# Shaping an antibody against a DUF721 domain-containing protein

Our target is a DUF721 domain-containing protein. The site we are looking at is a mostly helical surface with a short stretch of loop beside it, and the binder is an antibody Fv, a pair of heavy and light variable domains.

Here is the target: MLKHSGPKKLKSIIENYALKCMKSKLSKNEIRLILNWRSIVGEEIAECTKPKKISYAQNINSGVLHLVVTNGSKALEIQHMVSLIMEKITIFFGYKAVYGVKIKQESIDYFAV

And here is the starting design: VH: EVQLVQSGAEVKKPGSSVKVSCKASGYTFTAHSIHWVRQAPGQGLEWIGEIYSLDGYTKYNQKFKDRATLTVDKSTSTAYMELSSLRSEDTAVYYCARLIYRNGVLILDVWGQGTLVTVSS VL: DIQMTQSPSSVSASVGDRVTITCKASQSVDNVLAWYQQKPGKSPKLLIYKANNLYSGVPSRFSDSGSGTDFTLTISSLQPEDFATYFCQQGFYERRTFGGGTKVEIK

Predicted complex (target, then binder):
């Protein structure tokens, strides 16, 4: 079973914030990024992307953002925007919390119906 | 033109509180953080903390964590720094500054004019 | 927090002199360092950051160098308007810290 965002539900990440924090073991940075994603990157990018996690190598204070593209036809366009996305994230955190972005595509067929 | 305009000078008694305002104009307030820095007479710059204007997320220098409170009012594009339990060593000029990202670096590009806070008995 | 140590605390120099100011971090800050100029009674102004990125309107006589823990600001030929106090500031870590400042004054 693949994990992906289901149909666009009315429930927001904000409504599930405390529960996700306790269950997923997401860091404070990850949670804050997820909650503000749309405001950080704008509507166009946010409609077809979701931040999943930030992964770190040992002893490094900066990580790689795992970004899911929920509309496969947009994947190349989003890859073109990685520098812009990282710029907005860096301003948001006030330091270089993310030094790279790894883009993954999700199939929409098995959950969108 | 990007500007940060601060409230006027204040004279305070030991043990009281001060709240300094910083009104921003000429840029998208909610897309940036406001940093607070102070300078005692004849001394260097000391970072107090920062607030991200969109969500009000704060970070503090450990030295000030228990006495400083940073807030924003998005509707007026104004940041506030409150310092409580004032002592004579809190006498300083308090600055606000905007953080931007330019050429791969985060920098404080625009500073307010400063607010002198004098704490005397 | 990261300590930033500037030296010297002051320097006396004449117009035309080459002035060098150093800034040392207690831990590596990569190359994420900025320099500010402050004249008496005025707020700091950004000069230069990360390997000679001059801020708008800053003369080319200002340069910086270094990475890791050791950084240098150089004024190649001091002008009358350059008599001021200079501060370094690290922005690599989550919390910002400043050097203690270097006052450049007339000899």
């Amino acid at each position: 079973m693949l994990k992906h965002s289901g149909p666009k539900k009315l429930k927001s990440i904000i409504e599930n914030y405390a529960l996700k924090c306790m269950k997923s073991k997401l860091s404070k940075n990850e949670i804050r990024l997820i909650l503000n994603w749309r405001s950080i990157v704008g509507e166009e990018i946010a409609e077809c992307t979701k931040p999943k996690k930030i992964s770190y190598a040992q002893n490094i204070n900066s990580g790689v953002l795992h970004l899911v593209v929920t509309n496969g036809s947009k994947a190349l366009e989003i890859q073109h925007m990685v520098s812009l996305i990282m710029e907005k994230i860096t301003i948001f955190f006030g330091y270089k919390a993310v030094y790279g972005v790894k883009i993954k595509q999700e199939s929409i067929d098995y959950f969108a119906v | 033109e990007v500007q940060l305009v601060q409230s006027g000078a204040e004279v305070k008694k030991p043990g009281s509180s001060v709240k300094v305002s910083c009104k921003a104009s000429g840029y998208t307030f909610t897309a940036h953080s406001i940093h607070w820095v102070r300078q005692a007479p004849g001394q260097g710059l000391e970072w107090i903390g920062e607030i991200y204007s969109l969500d009000g997320y704060t970070k503090y220098n450990q030295k000030f964590k228990d006495r400083a409170t940073l807030t924003v009012d998005k509707s007026t594009s104004t940041a506030y720094m409150e310092l409580s339990s004032l002592r004579s060593e809190d006498t300083a000029v308090y600055y606000c500054a905007r953080l931007i990202y330019r050429n791969g670096v985060l920098i404080l590009d625009v500073w307010g004019q400063g607010t002198l806070v004098t704490v005397s008995s | 927090d990261i300590q930033m140590t500037q030296s010297p605390s002051s320097v006396s120099a004449s117009v035309g002199d080459r002035v060098t100011i150093t800034c040392k971090a207690s831990q590596s800050v990569d190359n994420v360092l900025a320099w500010y100029q402050q004249k008496p009674g005025k707020s700091p102004k950004l000069l230069i950051y990360k390997a000679n990125n001059l801020y708008s309107g800053v003369p080319s006589r200002f340069s910086d160098s270094g990475s890791g823990t050791d950084f240098t600001l150089t004024i190649s030929s001091l002008q009358p308007e350059d008599f001021a106090t200079y501060f370094c500031q690290q922005g690599f870590y989550e919390r910002r810290t400043f050097g203690g400042g270097t006052k450049v004054e007339i000899k």

I write H: for the antibody's heavy chain and L: for its light chain, and target residues carry no prefix. Numbering runs sequentially along each chain. Every structure and outcome here is a model's prediction, and nothing has been measured at the bench.

At the start, CDR-H2 lies against the helices. H:Y52 rests on F92, H:L54 on S39, and H:Y57 on K28 and R32. H:D55 forms a salt bridge with R32 and a hydrogen bond with N36, while H:K59 bonds to the backbone of F93. From CDR-H3, H:Y101 covers E87, T90 and I91, H:L99 meets G94, and H:L106 lies across T90, G94 and Y95. In CDR-L3, L:E94 leans on Y95 and L:R96 hydrogen-bonds to the backbone of G94.

Each trial mutates the best design so far, which I call the baseline.

## Trial 1: H:L54T and H:Y101L

We begin with H:L54T and H:Y101L, and by the model the pair is less likely to bind. In the baseline, the leucine touches S39 and the tyrosine spreads over E87, T90 and I91. Both replacements are smaller, so they may cover less of the helices. The variant has no reliable pose, however, and we cannot divide the blame. We keep the starting design.

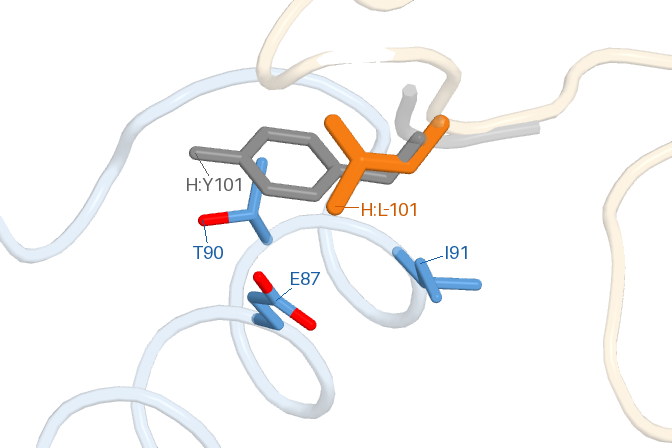
H:Y101L beside E87, T90 and I91, with the old side chain in gray, the new one in orange and target residues in blue. The close-ups each come from a single predicted structure, whose polar contacts are dashed; some don't hold up in repeat predictions, and the text doesn't count them.

## Trial 2: H:K59I

With H:K59I alone, the model finds binding far less likely. Lysine's long, flexible side chain delivers a hydrogen bond to the backbone of F93. Isoleucine is shorter and has no donor on its side chain. The new complex cannot be placed with confidence, but losing that bond is a reasonable explanation. The lysine stays.

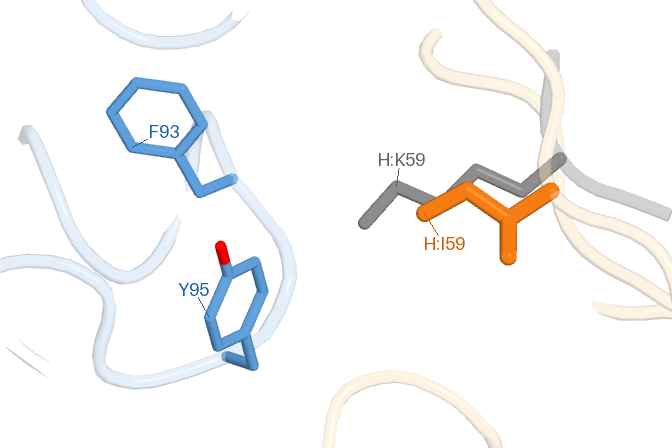
H:K59I with target residues F93 and Y95.

## Trial 3: L:F92R

Next is L:F92R in CDR-L3, which the model rates more likely to bind. The phenylalanine only grazes Y95, and the arginine makes no lasting target contact. Elsewhere, H:L54 now reaches N36. Perhaps a polar residue suits this edge of the interface better than an underused hydrophobic ring, though the local contacts do not explain the gain. This becomes our baseline.

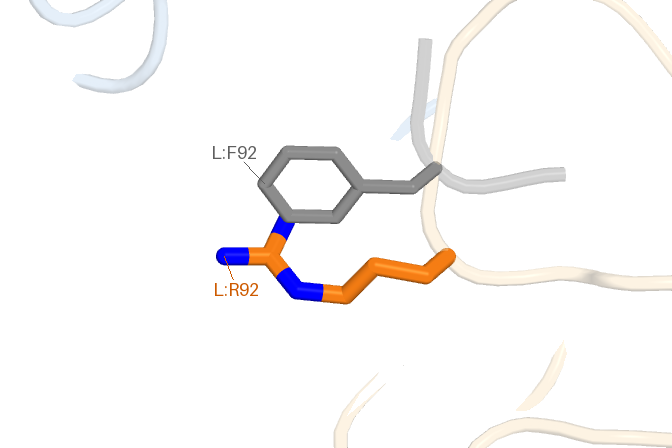
L:F92R, with no target residue near enough to draw.

## Trial 4: H:L99I and L:R96Y

Combining H:L99I with L:R96Y lowers the predicted chance of binding. H:L99 by now only brushes G94, and isoleucine brushes I91 instead. The new tyrosine keeps the hydrogen bond that L:R96 makes to the G94 backbone. Meanwhile, H:Y52 gains contact with I91 and H:L54 loses N36.

Notice that preserving a hydrogen bond does not guarantee the same outcome. Changes in shape or charge may shift the surrounding fit. Neither mutation is kept.

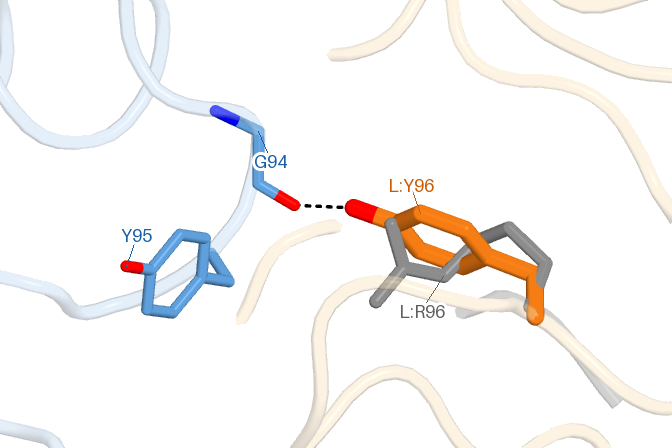
L:R96Y with G94 and Y95 of the target.

## Trial 5: H:H32S and H:Y52F

Now take H:H32S with H:Y52F: this design is more likely to bind, by the model. In CDR-H1, serine skims I91 much as histidine does. In CDR-H2, phenylalanine keeps the contact with F92 and adds I91, and H:L106 also settles against I91.

Removing the tyrosine's hydroxyl may let the ring sit more comfortably on this hydrophobic patch, although the smaller serine could contribute too. Both mutations enter the baseline.

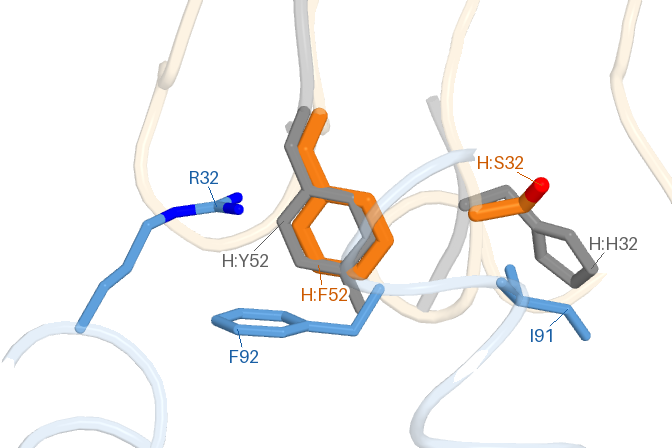
H:Y52F and H:H32S with target residues R32, I91 and F92.

## Trial 6: H:L54N

The single mutation H:L54N makes binding far less likely in the model. Leucine lies against N36 and S39, whereas asparagine keeps only a faint touch on S39. You might expect polar target residues to welcome a polar partner. Here, though, the leucine's nonpolar bulk seems to fit the helix surface in a way the amide cannot replace, so we retain it.

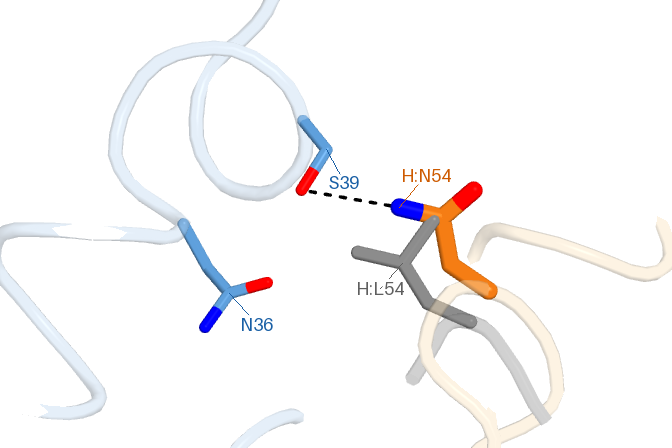
H:L54N next to the target's N36 and S39.

## Trial 7: H:A31E

H:A31E, in CDR-H1, comes out of the model less likely to bind. Alanine and glutamate both make only marginal contact with I91, so the contacts offer no clear reason. One possibility is that a charge with no partner is costly near a hydrophobic residue. The baseline is unchanged.

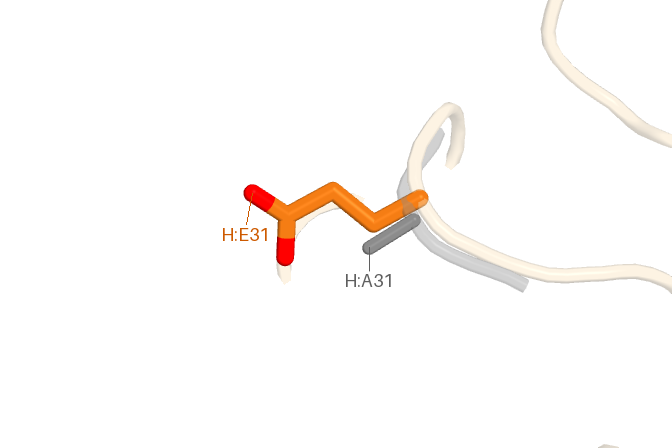
H:A31E, with no target residue within drawing distance.

## Trial 8: H:T28S and H:D55R

Put H:T28S together with H:D55R, and the predicted likelihood of binding falls sharply. H:T28 has no stable contact with the target, but H:D55 pairs with R32. Arginine would replace that attraction with two positive charges facing each other. I suspect the charge reversal, although the pose is uncertain and the mutations are not separated. We carry neither forward.

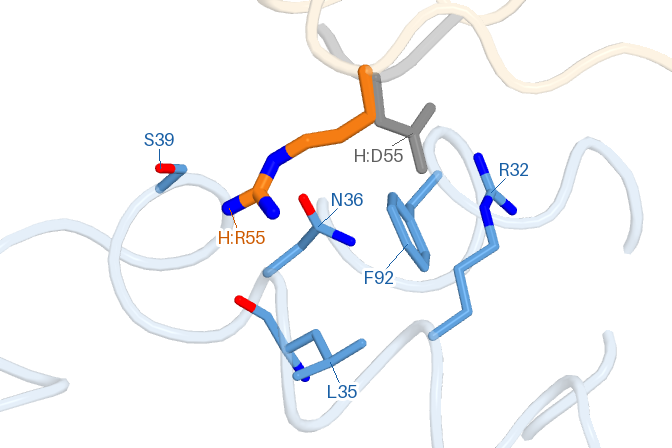
H:D55R laid onto the baseline's pose, among R32, L35, N36, S39 and F92.

## Trial 9: H:D55S and L:R96T

For H:D55S with L:R96T, the model again says far less likely to bind, and it offers no dependable pose. Serine lacks the charge for the salt bridge to R32, and threonine is probably too short to reach the G94 backbone. The pair may therefore loosen the hold on helix and loop at once. Our baseline stands.

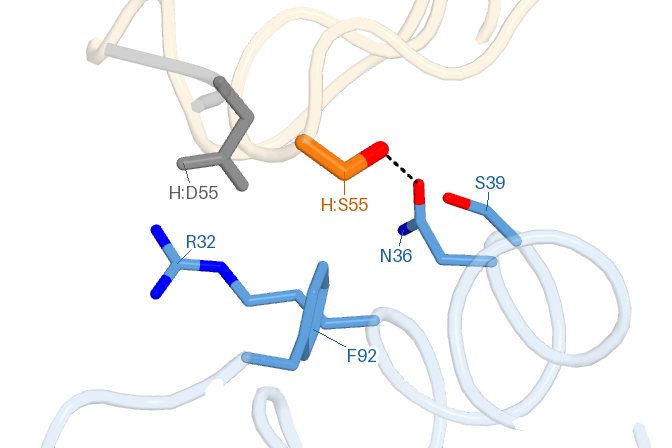
H:D55S with target residues R32, N36, S39 and F92.

## Trial 10: H:L54D and H:Y57G

H:L54D and H:Y57G, both in CDR-H2, give a design judged much less likely to bind. In the baseline, leucine covers N36 and S39 while tyrosine lies along R32. Aspartate puts a charge in place of nonpolar surface, and glycine removes the ring and makes the backbone more flexible. Without a trustworthy pose, lost packing is only an inference. Both mutations are dropped.

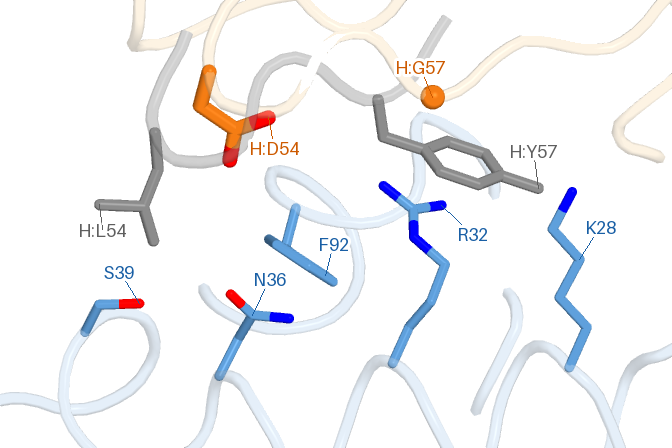
H:L54D and H:Y57G with K28, R32, N36, S39 and F92 of the target.

## Trial 11: H:D55S and H:K59M

When H:D55S is paired with H:K59M, binding is predicted to be far less likely. The original residues bond to R32 and the F93 backbone, respectively. Methionine roughly matches lysine's length but cannot donate its hydrogen bond, and serine gives up the salt bridge. The model settles on no clear arrangement, yet the result fits the earlier losses at these positions. We stay with the baseline.

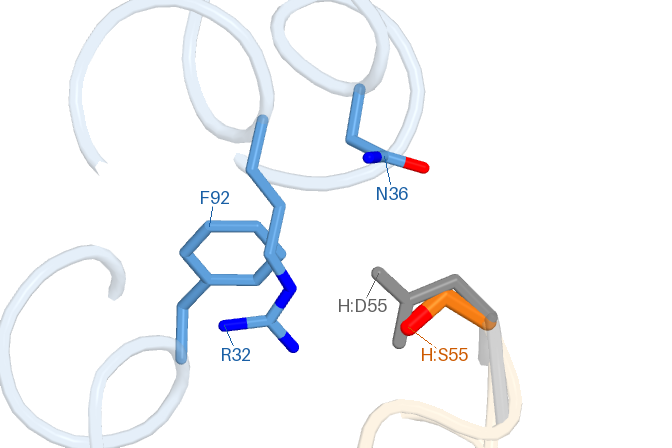
H:D55S superimposed on the baseline's pose, near R32, N36 and F92.

## Trial 12: H:L106W and L:E94Q

Here H:L106W joins L:E94Q, and the modelled chance of binding drops steeply. H:L106 nestles among T90, I91, G94 and Y95, and L:E94 also touches Y95. Tryptophan adds considerable bulk, while glutamine keeps roughly the same shape and removes a charge. Crowding is plausible, but the pose is unresolved and this trial alone cannot assign the cause. Neither is adopted.

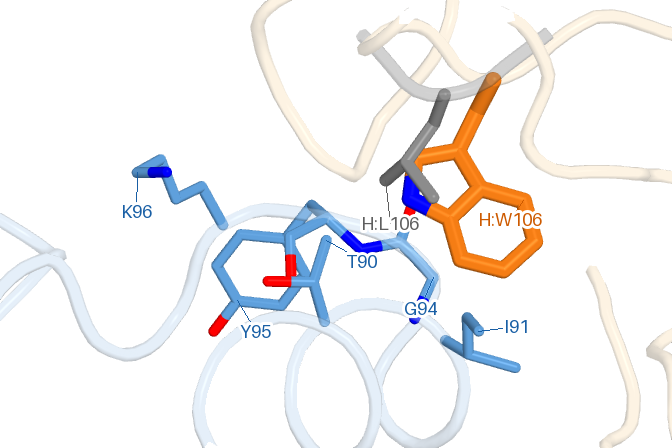
H:L106W with target residues T90, I91, G94, Y95 and K96.

## Trial 13: H:F29I

H:F29I leaves the antibody far less likely to bind, according to the model. Neither residue holds a contact with the target, so the interface does not account for this. A phenylalanine at this place in CDR-H1 commonly points inward and supports the loop, and replacing it may disturb the shape of the binding surface. We keep H:F29.

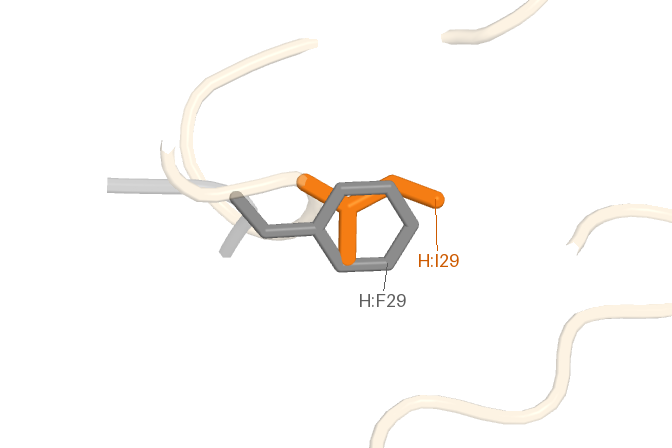
H:F29I, with no target residue close enough to appear.

## Trial 14: H:A31I and H:L106S

With H:A31I and H:L106S, the prediction is that binding becomes much less likely. The alanine hardly reaches I91, whereas the leucine spans the junction of helix and loop, from T90 to Y95. Serine could leave that surface uncovered. No convincing pose emerges, and the larger residue in CDR-H1 may also play a part. The baseline holds.

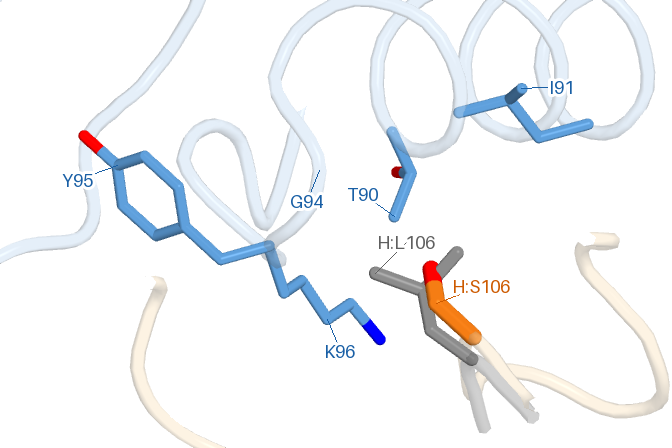
H:L106S placed on the baseline's pose, with T90, I91, G94, Y95 and K96.

## Trial 15: H:L106W

On its own, H:L106W is far less likely to bind, by the model. This tells us that the tryptophan from trial 12 is enough for a large loss without L:E94Q. We cannot say reliably where the ring goes, but the space that leucine occupies against T90, I91, G94 and Y95 may not accept something so broad and rigid. Leucine remains.

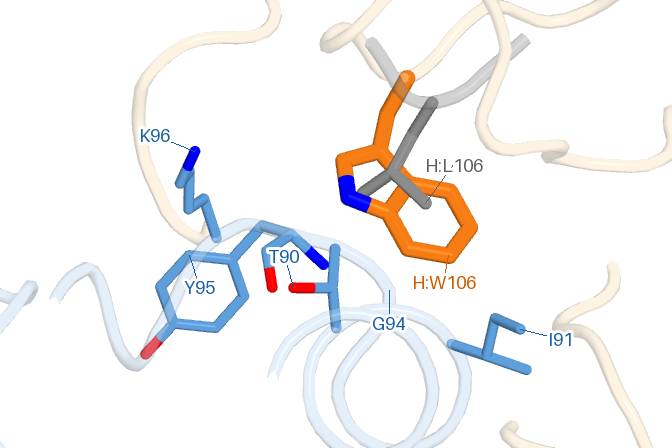
H:L106W beside the target's T90, I91, G94, Y95 and K96.

## Trial 16: H:F52L and H:L106Y

Trying H:F52L with H:L106Y, we get a design the model considers far less likely to bind. One mutation takes the aromatic ring away from I91 and F92, and the other adds a ring at the junction of helix and loop. The pose is uncertain and either could be responsible, though the result agrees with a preference for leucine at H:106. Both are set aside.

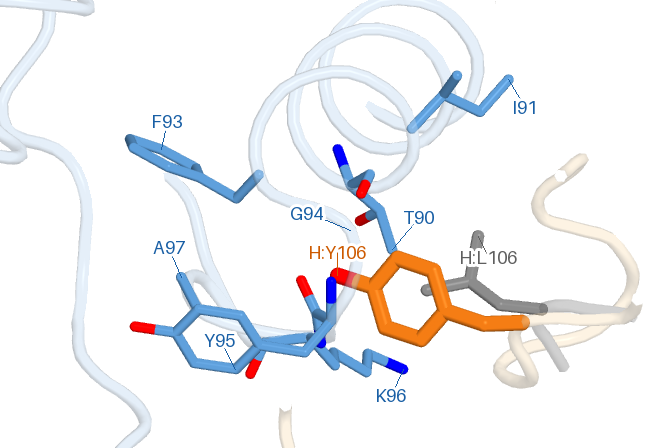
H:L106Y overlaid on the baseline's pose, with target residues including T90, I91, G94 and Y95.

## Trial 17: H:A31E and L:V32D

H:A31E returns alongside L:V32D, and together they make binding more likely in the model. The glutamate still only grazes I91. In CDR-L1, valine has no steady partner, but aspartate forms a salt bridge with the target's K96. The backbone of H:G104 also gains a hydrogen bond to that lysine.

Since H:A31E alone does worse on this same baseline in trial 7, the gain points to L:V32D, probably through its pairing with K96. Both mutations are carried forward.

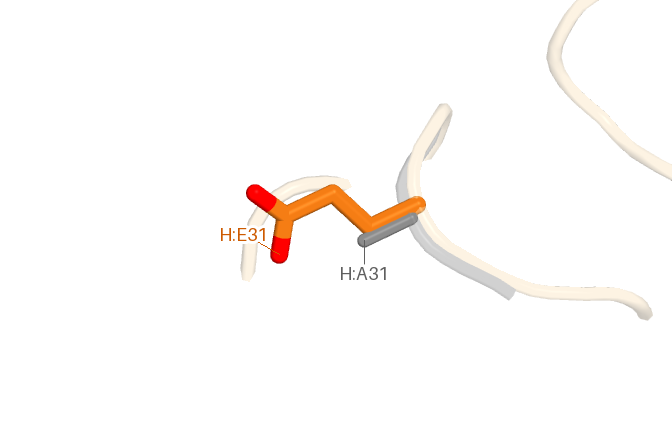
H:A31E, shown without target residues because none lies close enough.

## What this target wants from a binder

The best design overall is the one from trial 17: VH: EVQLVQSGAEVKKPGSSVKVSCKASGYTFTESSIHWVRQAPGQGLEWIGEIFSLDGYTKYNQKFKDRATLTVDKSTSTAYMELSSLRSEDTAVYYCARLIYRNGVLILDVWGQGTLVTVSS VL: DIQMTQSPSSVSASVGDRVTITCKASQSVDNDLAWYQQKPGKSPKLLIYKANNLYSGVPSRFSDSGSGTDFTLTISSLQPEDFATYFCQQGRYERRTFGGGTKVEIK

It carries H:A31E, H:H32S, H:Y52F, L:V32D and L:F92R. By the model, it is far more likely to bind than the starting design, and its interface is predicted with moderate confidence.

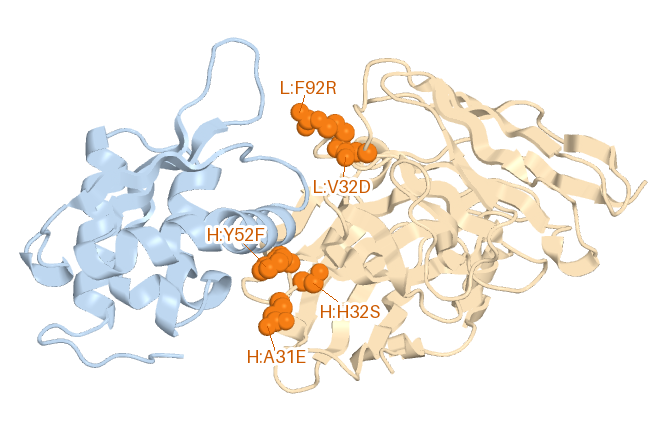
The whole final complex, with the target in pale blue, the binder in pale orange and side chains that differ from the start as orange spheres.

So what do the predictions favor? They favor close-fitting, largely nonpolar side chains over the helices: phenylalanine at H:52 against I91 and F92, leucine at H:54 against N36 and S39, and leucine at H:106 where helix meets loop. Tyrosines at H:57 and H:101 extend that cover, although neither is tested alone.

Around this packing, they favor polar groups with definite partners. That means aspartate at H:55 for R32, aspartate at L:32 for K96, and long hydrogen-bond donors, H:K59 and L:R96, for the backbone of F93 and G94. L:E94 stays against Y95.

The predictions argue against a small polar residue at H:54, tryptophan at H:106, and a side chain that cannot donate a hydrogen bond at H:59. Paired mutations also warn against shrinking H:106 or giving up the negative charge at H:55. And they favor leaving H:F29 in place, even though it makes no steady contact with the target.